Researcher: The target is the DUF559 domain-containing protein from Brachybacterium nesterenkovii: MSHPVEVLCELAGMLGHADLVAAIDSTMSPSFALAGMTAERIRTHAETKGGFRHKRRLLSALADARPGVRSPGETFMRLILREAGFPEPEVAVEVWDPLARKRRYIDAGFREGNVGLEDDGDVHRVTRGAWRADEARRDGLATAGWVLRRMTGGDLPRPDAFLLRVRQAFLERGLDAPAPGDWRGRRLLVGAMDHEFSRRW

The starting nanobody, numbered sequentially along its chain, is: DVQLVESGGGVVQPGGSLRLSCVASGYTSGLNFIGWYRQAPGKEREKVAHILKDGILWYADSAKGRFTISRDESKNTVYLQMNSLRPEDTAAYYCRAIDASLEKTYWGQGTLVTVSS

Folding the sequences together gives this model.
Amino acid sequence: MSHPVEVLCELAGMLGHADLVAAIDSTMSPSFALAGMTAERIRTHAETKGGFRHKRRLLSALADARPGVRSPGETFMRLILREAGFPEPEVAVEVWDPLARKRRYIDAGFREGNVGLEDDGDVHRVTRGAWRADEARRDGLATAGWVLRRMTGGDLPRPDAFLLRVRQAFLERGLDAPAPGDWRGRRLLVGAMDHEFSRRW
Amino acid sequence: DVQLVESGGGVVQPGGSLRLSCVASGYTSGLNFIGWYRQAPGKEREKVAHILKDGILWYADSAKGRFTISRDESKNTVYLQMNSLRPEDTAAYYCRAIDASLEKTYWGQGTLVTVSS
């Protein structure tokens, strides 16, 4: 069986930067975690291996990779925000839901202002039970003082409207945010294939 | 426009307490955020605490457990109660307000806090 890190090394020759970051995030995902897979293990393997061109690409993507990510859309949301000039969000923010009396996780967020970010892949509209559960979750998070901003299907290739909504939440919460001119006219997600098809694993 | 006037600064010994006040006047109904900042000589201004329109509070690590932000809406006043003061708390303290819908920020003129033996 191929070593998991060898697969990443091969993908470094095939994928653009954003897709490679998403692939690395996937190896550290709670849903698909490989036993003992960490950024340190990936770095050590890459640093002892030949292939200077692919090595540099892999190490660059590894610097942007984070544990706890559950989908490529979450990776891309994080990368778009950072490239636009926002601070990097915390991944998988744990919040106590006082209505349901349990822990909830927001895809990414900012605790200073209770601003939560979510990649809405339309999964919540599949069944009535899923829709009711999502509504209850939103209510609990709002009662805990969180404002949520959702990235939807059309936002990934054209993120301006999403970024404006995040910016407004930042301003309402007293957080420093980039001006629209800091991100407009720039390519915010470099090295991803068709964004609509790459949002899902 | 909004005007902010701070008061309550002064000289205290280490371990002492002060209560700062920030009185807002003008068209204050659109304010989403009121916060306290401080700037020590030779240092950058830093946020100490804030209170949001919906009542959510935030404190910097240096302030947690010692400082309390609160609001009296009937007086359009936000307070910073500072207890267990240390010499490193010596700074000019500023009130900041934000109207997010107008994308306007307002600053007060500051009030000086000196903590010395």

Modeller: All structures and binding effects here come from computational prediction, not from laboratory measurement.

Researcher: Binder Glu103 in CDR3 forms a salt bridge with target Arg167 and rests against target Leu171. Would skipping E103F mean missing a better binder?

Modeller: No, predicted binding falls sharply, and no reliable pose emerges. Phenylalanine cannot pair with arginine, and the starting design may depend on that pairing.

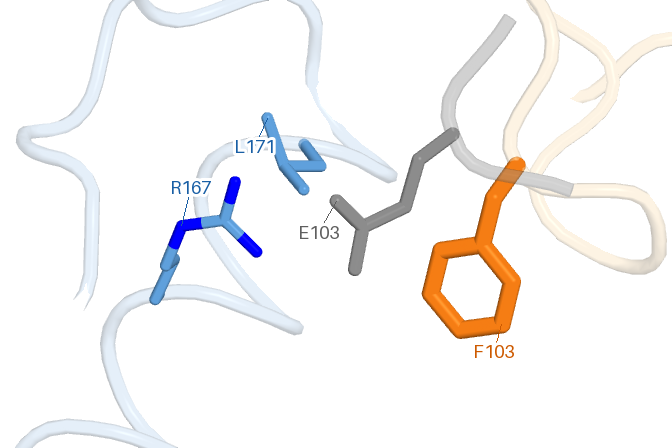
E103F near target Arg167 and Leu171, with the old side chain gray, the new one orange and target residues blue. Only one of the repeated predictions is pictured each time, with dashes for its possible hydrogen bonds; a bond that most other predictions lack is treated as absent in the text.

Researcher: Binder Ile98, also in CDR3, sits against target Gly174. Is the binder improved by I98Y?

Modeller: It appears so, with a large predicted gain. Tyr98 lies against target Leu171 and Glu172, and binder Lys47 gains a hydrogen bond to the target's Gly174 backbone. Binder Ala100 lets go of Leu171, and binder Glu103 loses both its contacts. The broad ring probably covers this helical patch well enough to compensate. I98Y carries forward.

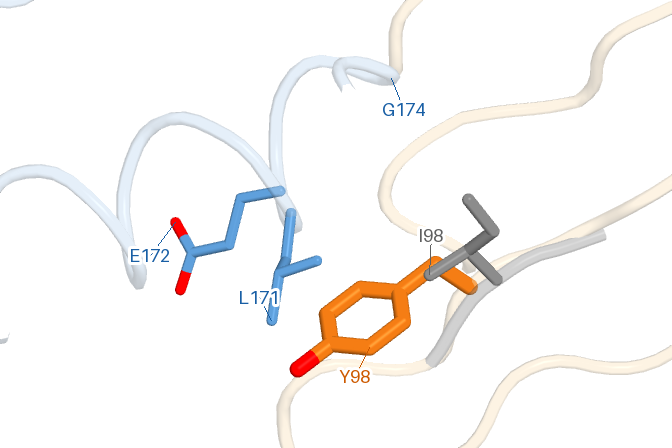
I98Y with target Leu171, Glu172 and Gly174.

Researcher: In CDR1, binder Asn32 touches target Glu172. Would N32G raise or lower binding relative to the best design so far?

Modeller: Neither, the prediction is about the same. Glycine hardly reaches Glu172, which suggests the asparagine contributes little. Asn32 stays.

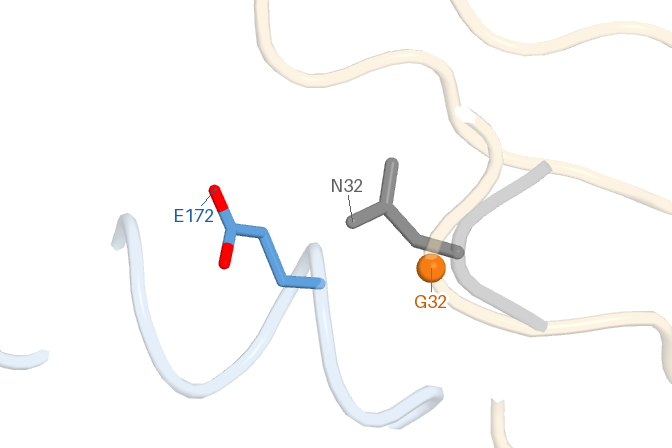
N32G beside target Glu172.

Researcher: I'm tempted to drop N32S, at that same contact with target Glu172. Would I miss a better binder?

Modeller: Yes, keep it, as it is predicted to bind better. Serine preserves the contact and hydrogen bonds to the Glu172 backbone. Its short hydroxyl side chain seems well placed for a bond that neither asparagine nor glycine makes. The best design so far now has I98Y and N32S.

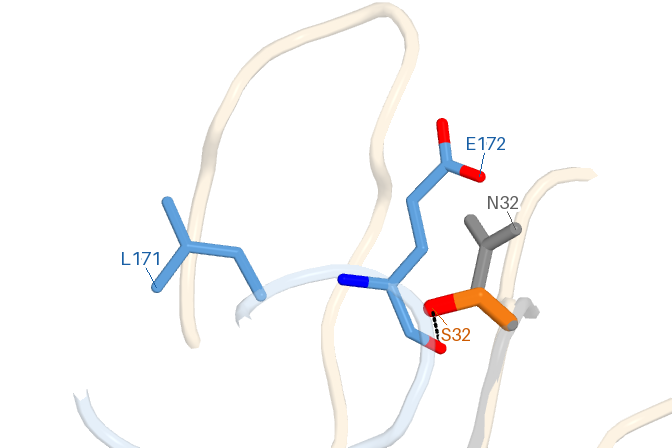
N32S with target Leu171 and Glu172.

Researcher: Binder Leu52 in CDR2 leans on target Arg173. Does L52N improve things?

Modeller: It appears not. Predicted binding is far worse, with no dependable pose. Asparagine is close in size but polar, so it may be a poor partner for the hydrocarbon stretch of the arginine.

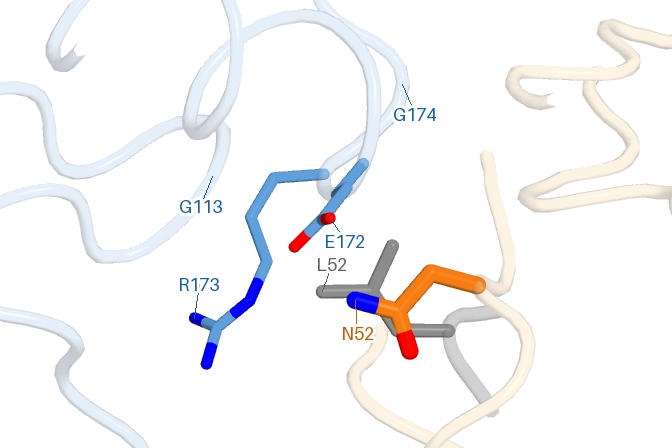
L52N near target Gly113, Glu172, Arg173 and Gly174.

Researcher: Binder Tyr98 covers target Leu171 and Glu172. Which way would Y98K move binding?

Modeller: Down a long way, according to the prediction. The pose shifts, and lysine touches target Gly174, bonds to the target's Leu175 backbone and pairs with target Asp176. Some contacts form elsewhere, but binder Ser32 and Lys47 lose their backbone hydrogen bonds. The new charge pair apparently cannot replace the ring's packing.

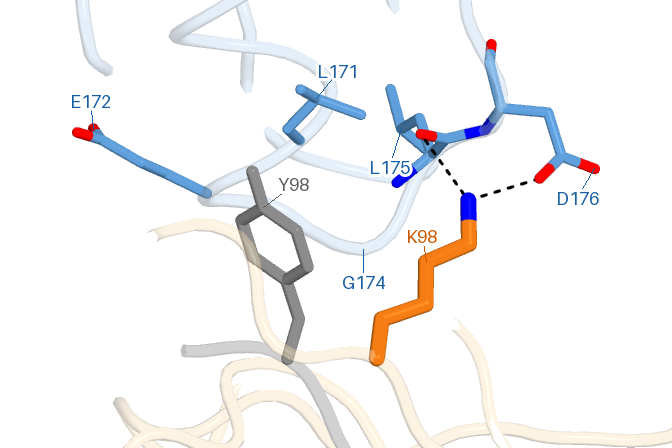
Y98K with target Leu171, Glu172, Gly174, Leu175 and Asp176.

Researcher: Back at binder Leu52, against target Arg173, would leaving out L52M cost me a better binder?

Modeller: No, drop it, since predicted binding declines steeply. Methionine still touches Arg173, so the contacts don't explain the loss. Leucine's branched shape may matter as well as its nonpolar character.

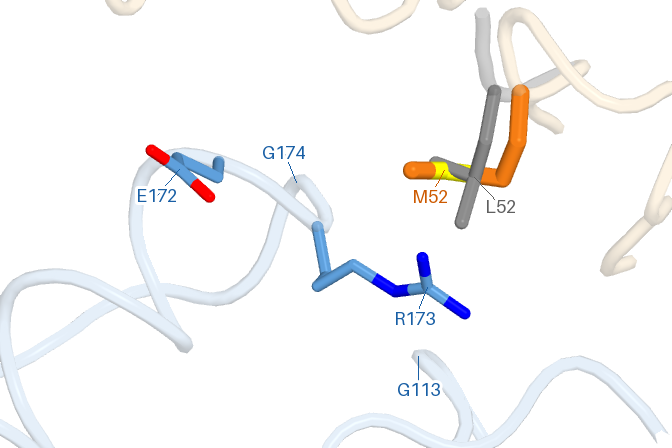
L52M near target Arg173 and Gly174.

Researcher: Is L52R an improvement on that leucine contact with target Arg173?

Modeller: It seems not, as modelled binding worsens. The new arginine keeps the contact and hydrogen bonds to the backbones of target Gly113 and Gly145. However, it brings positive charge close to Arg173, which loses its salt bridge with binder Asp54. The new bonds may only partly offset that.

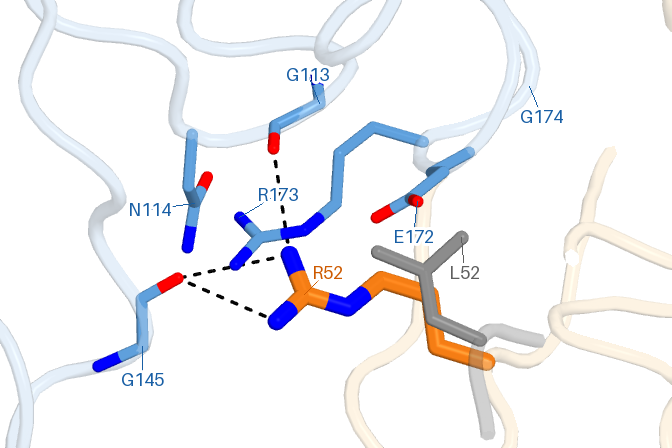
L52R with target Gly113, Gly145 and Arg173.

Researcher: Would Y98L, replacing the binder's ring on target Leu171 and Glu172, raise or lower binding?

Modeller: The prediction is much lower. Leucine touches Leu171 but not Glu172. Binder Ala100 and Glu103 recover their starting contacts, while binder Ser32 and Lys47 lose their backbone bonds. A nonpolar contact with Leu171 alone seems insufficient.

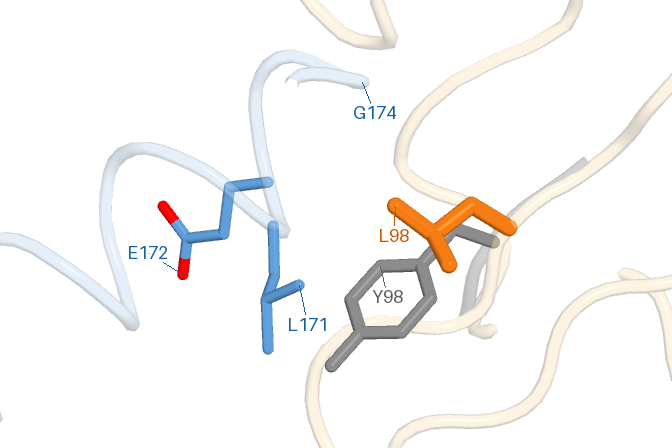
Y98L with target Leu171, Glu172 and Gly174.

Researcher: Y98I swaps that same ring for the starting residue, with binder Ser32 now present. Would dropping it lose a better binder?

Modeller: No, it is predicted to bind far worse. Isoleucine returns to target Gly174, and the Ser32 hydrogen bond disappears, although binder Glu103 pairs with target Arg167 again. Tyr98 may help hold the binder where the serine can make its bond.

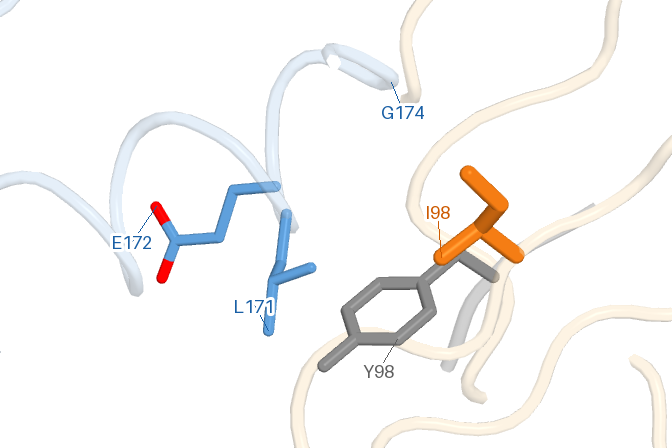
Y98I with target Leu171, Glu172 and Gly174.

Researcher: Binder Phe33 in CDR1 lies on target Gly174. Is the binder better with F33A?

Modeller: Apparently not, with a large computed loss. Alanine scarcely reaches Gly174, the pose moves, and binder Ser32 comes off target Glu172. Glycine leaves its backbone exposed, and a flat ring probably seats on it in a way a methyl group cannot.

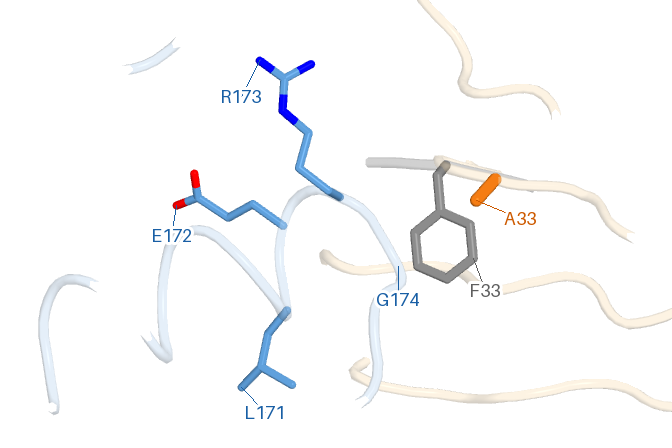
F33A near target Glu172, Arg173 and Gly174.

Researcher: Should L52T, at the binder's leucine contact with target Arg173, push binding up or down?

Modeller: Down, and the predicted drop is large. Threonine still touches Arg173, but binder Tyr98 and Ala100 leave target Glu172, and binder Ser32 loses its bond there. The shorter, more polar side chain may unsettle the neighbouring packing.

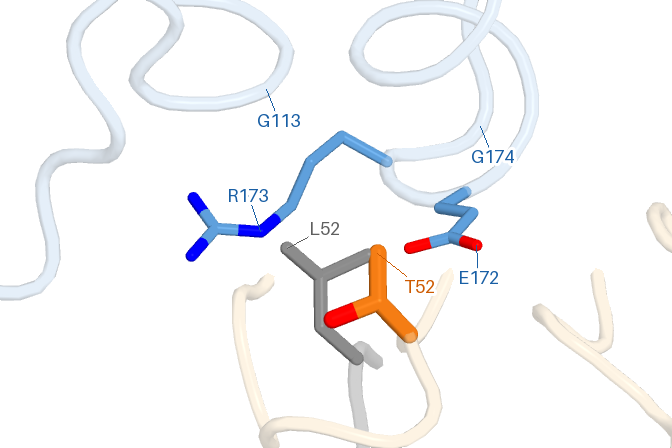
L52T near target Glu172 and Arg173.

Researcher: Binder Ala100 in CDR3 touches target Glu172. If I set A100L aside, am I passing up a better binder?

Modeller: No, predicted binding declines. Leucine keeps Glu172 and also reaches target Gln168, so lost contacts are not the explanation. Nonpolar bulk may simply sit poorly between these polar residues.

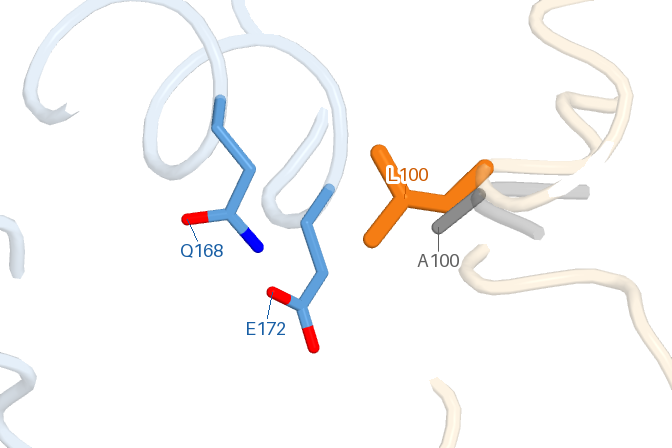
A100L with target Gln168 and Glu172.

Researcher: Does F33Y improve on the binder's phenylalanine over target Gly174?

Modeller: It appears not, as the prediction hardly moves. Tyrosine keeps the Gly174 contact, probably because it offers the same ring. Binder Ser32 loses its hydrogen bond, so that bond is not always essential. Phe33 stays.

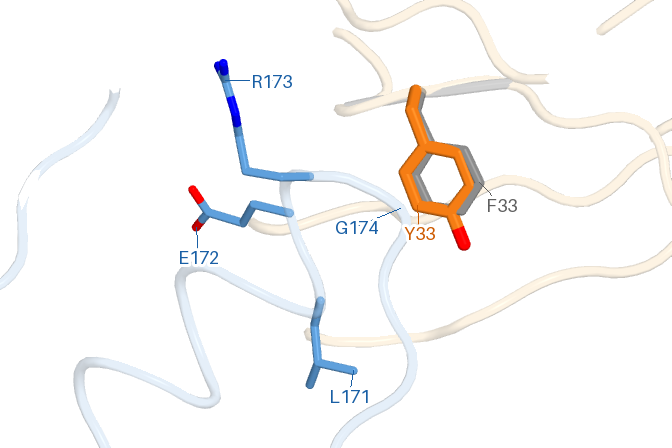
F33Y near target Glu172, Arg173 and Gly174.

Researcher: And would F33H, on that same target Gly174, strengthen or weaken binding?

Modeller: Weaken it greatly, by the prediction. Histidine touches Gly174 and even bonds to the target's Glu172 backbone, so the contacts alone don't account for this. The site seems to prefer a larger, less polar ring.

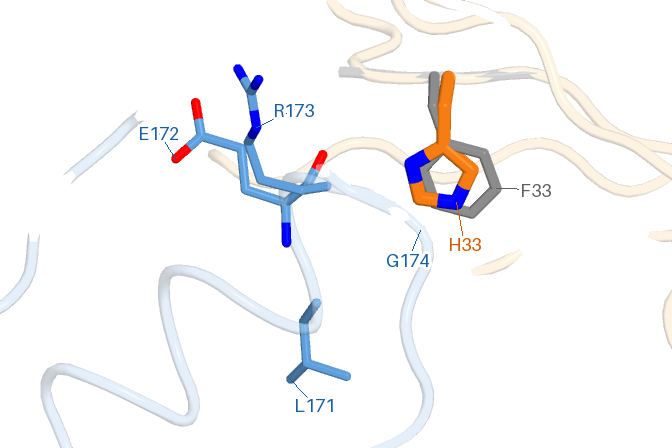
F33H with target Glu172 and Gly174.

Researcher: I'm inclined to drop L52A, which trims the binder's leucine on target Arg173. Would I miss anything?

Modeller: No, predicted binding is far poorer, and the model finds no convincing pose. Alanine likely offers too little surface to support the arginine.

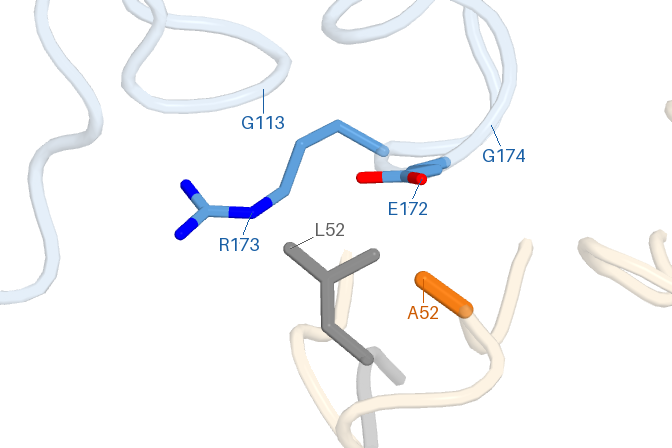
L52A near target Arg173 and Gly174.

Researcher: Binder Ile56 in CDR2 only grazes target Asn114, Gly145 and Arg173. Is I56Q an improvement?

Modeller: Seemingly not, since predicted binding is about level. Glutamine hydrogen bonds to Asn114 and the Gly145 backbone, but binder Asp54 loses its salt bridge with Arg173. The gain and loss may cancel, and Ile56 stays.

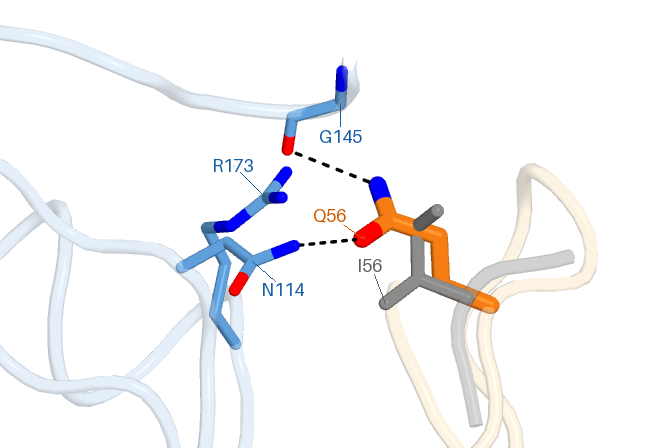
I56Q with target Asn114, Gly145 and Arg173.

Researcher: L52E puts a negative charge where the binder's leucine meets target Arg173. Would that raise or lower binding?

Modeller: Lower it sharply, in the prediction, leaving no trustworthy pose. An opposite charge looks attractive, but binder Asp54 already pairs with Arg173, and a second acid probably cannot substitute for leucine's packing.

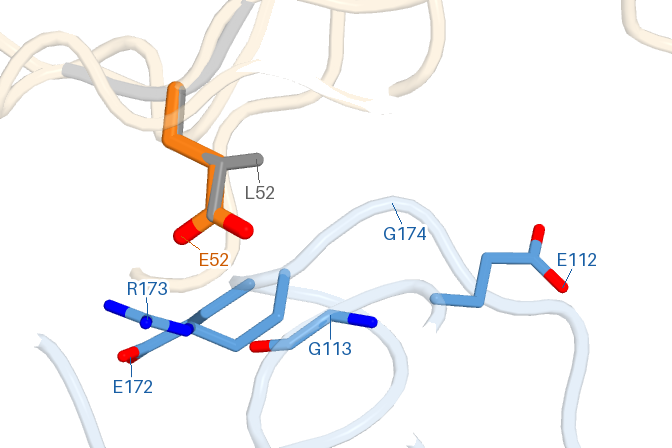
L52E, laid onto the earlier design's pose, near target Glu112, Gly113 and Arg173.

Researcher: Which design is best overall?

Modeller: The one with N32S and I98Y, which has a confidently modelled interface and is predicted to bind far better than the start: DVQLVESGGGVVQPGGSLRLSCVASGYTSGLSFIGWYRQAPGKEREKVAHILKDGILWYADSAKGRFTISRDESKNTVYLQMNSLRPEDTAAYYCRAYDASLEKTYWGQGTLVTVSS

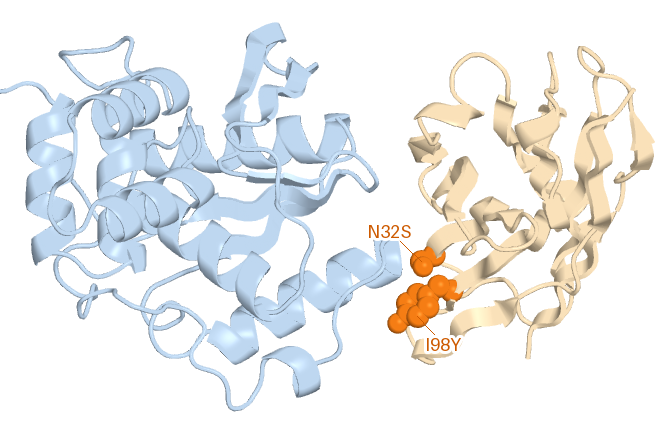
The final complex, with the target pale blue, the binder pale orange and the changed side chains as orange spheres.

Researcher: What does this target want from a binder?

Modeller: The predictions favor closely fitting side chains around the target's helical Leu171 to Arg173 and the following Gly174. On the binder, that means tyrosine at 98 across Leu171 and Glu172, phenylalanine or tyrosine at 33 over Gly174, and leucine at 52 against Arg173. Small residues suit the contacts with Glu172: serine at 32 for its backbone bond, and alanine at 100.

Around these, binder Lys47, His50 and Trp58 engage target Glu112, binder Asp54 pairs with target Arg173, and binder Arg96 pairs with target Asp176, though no change tests them directly.

The predictions argue against replacing binder Leu52, even with a similar residue, against losing the ring at 98, against alanine or histidine at 33, and against leucine at 100. Extra hydrogen bonds or salt bridges at 33, 52 and 98 do not make up for giving up the preferred side chain.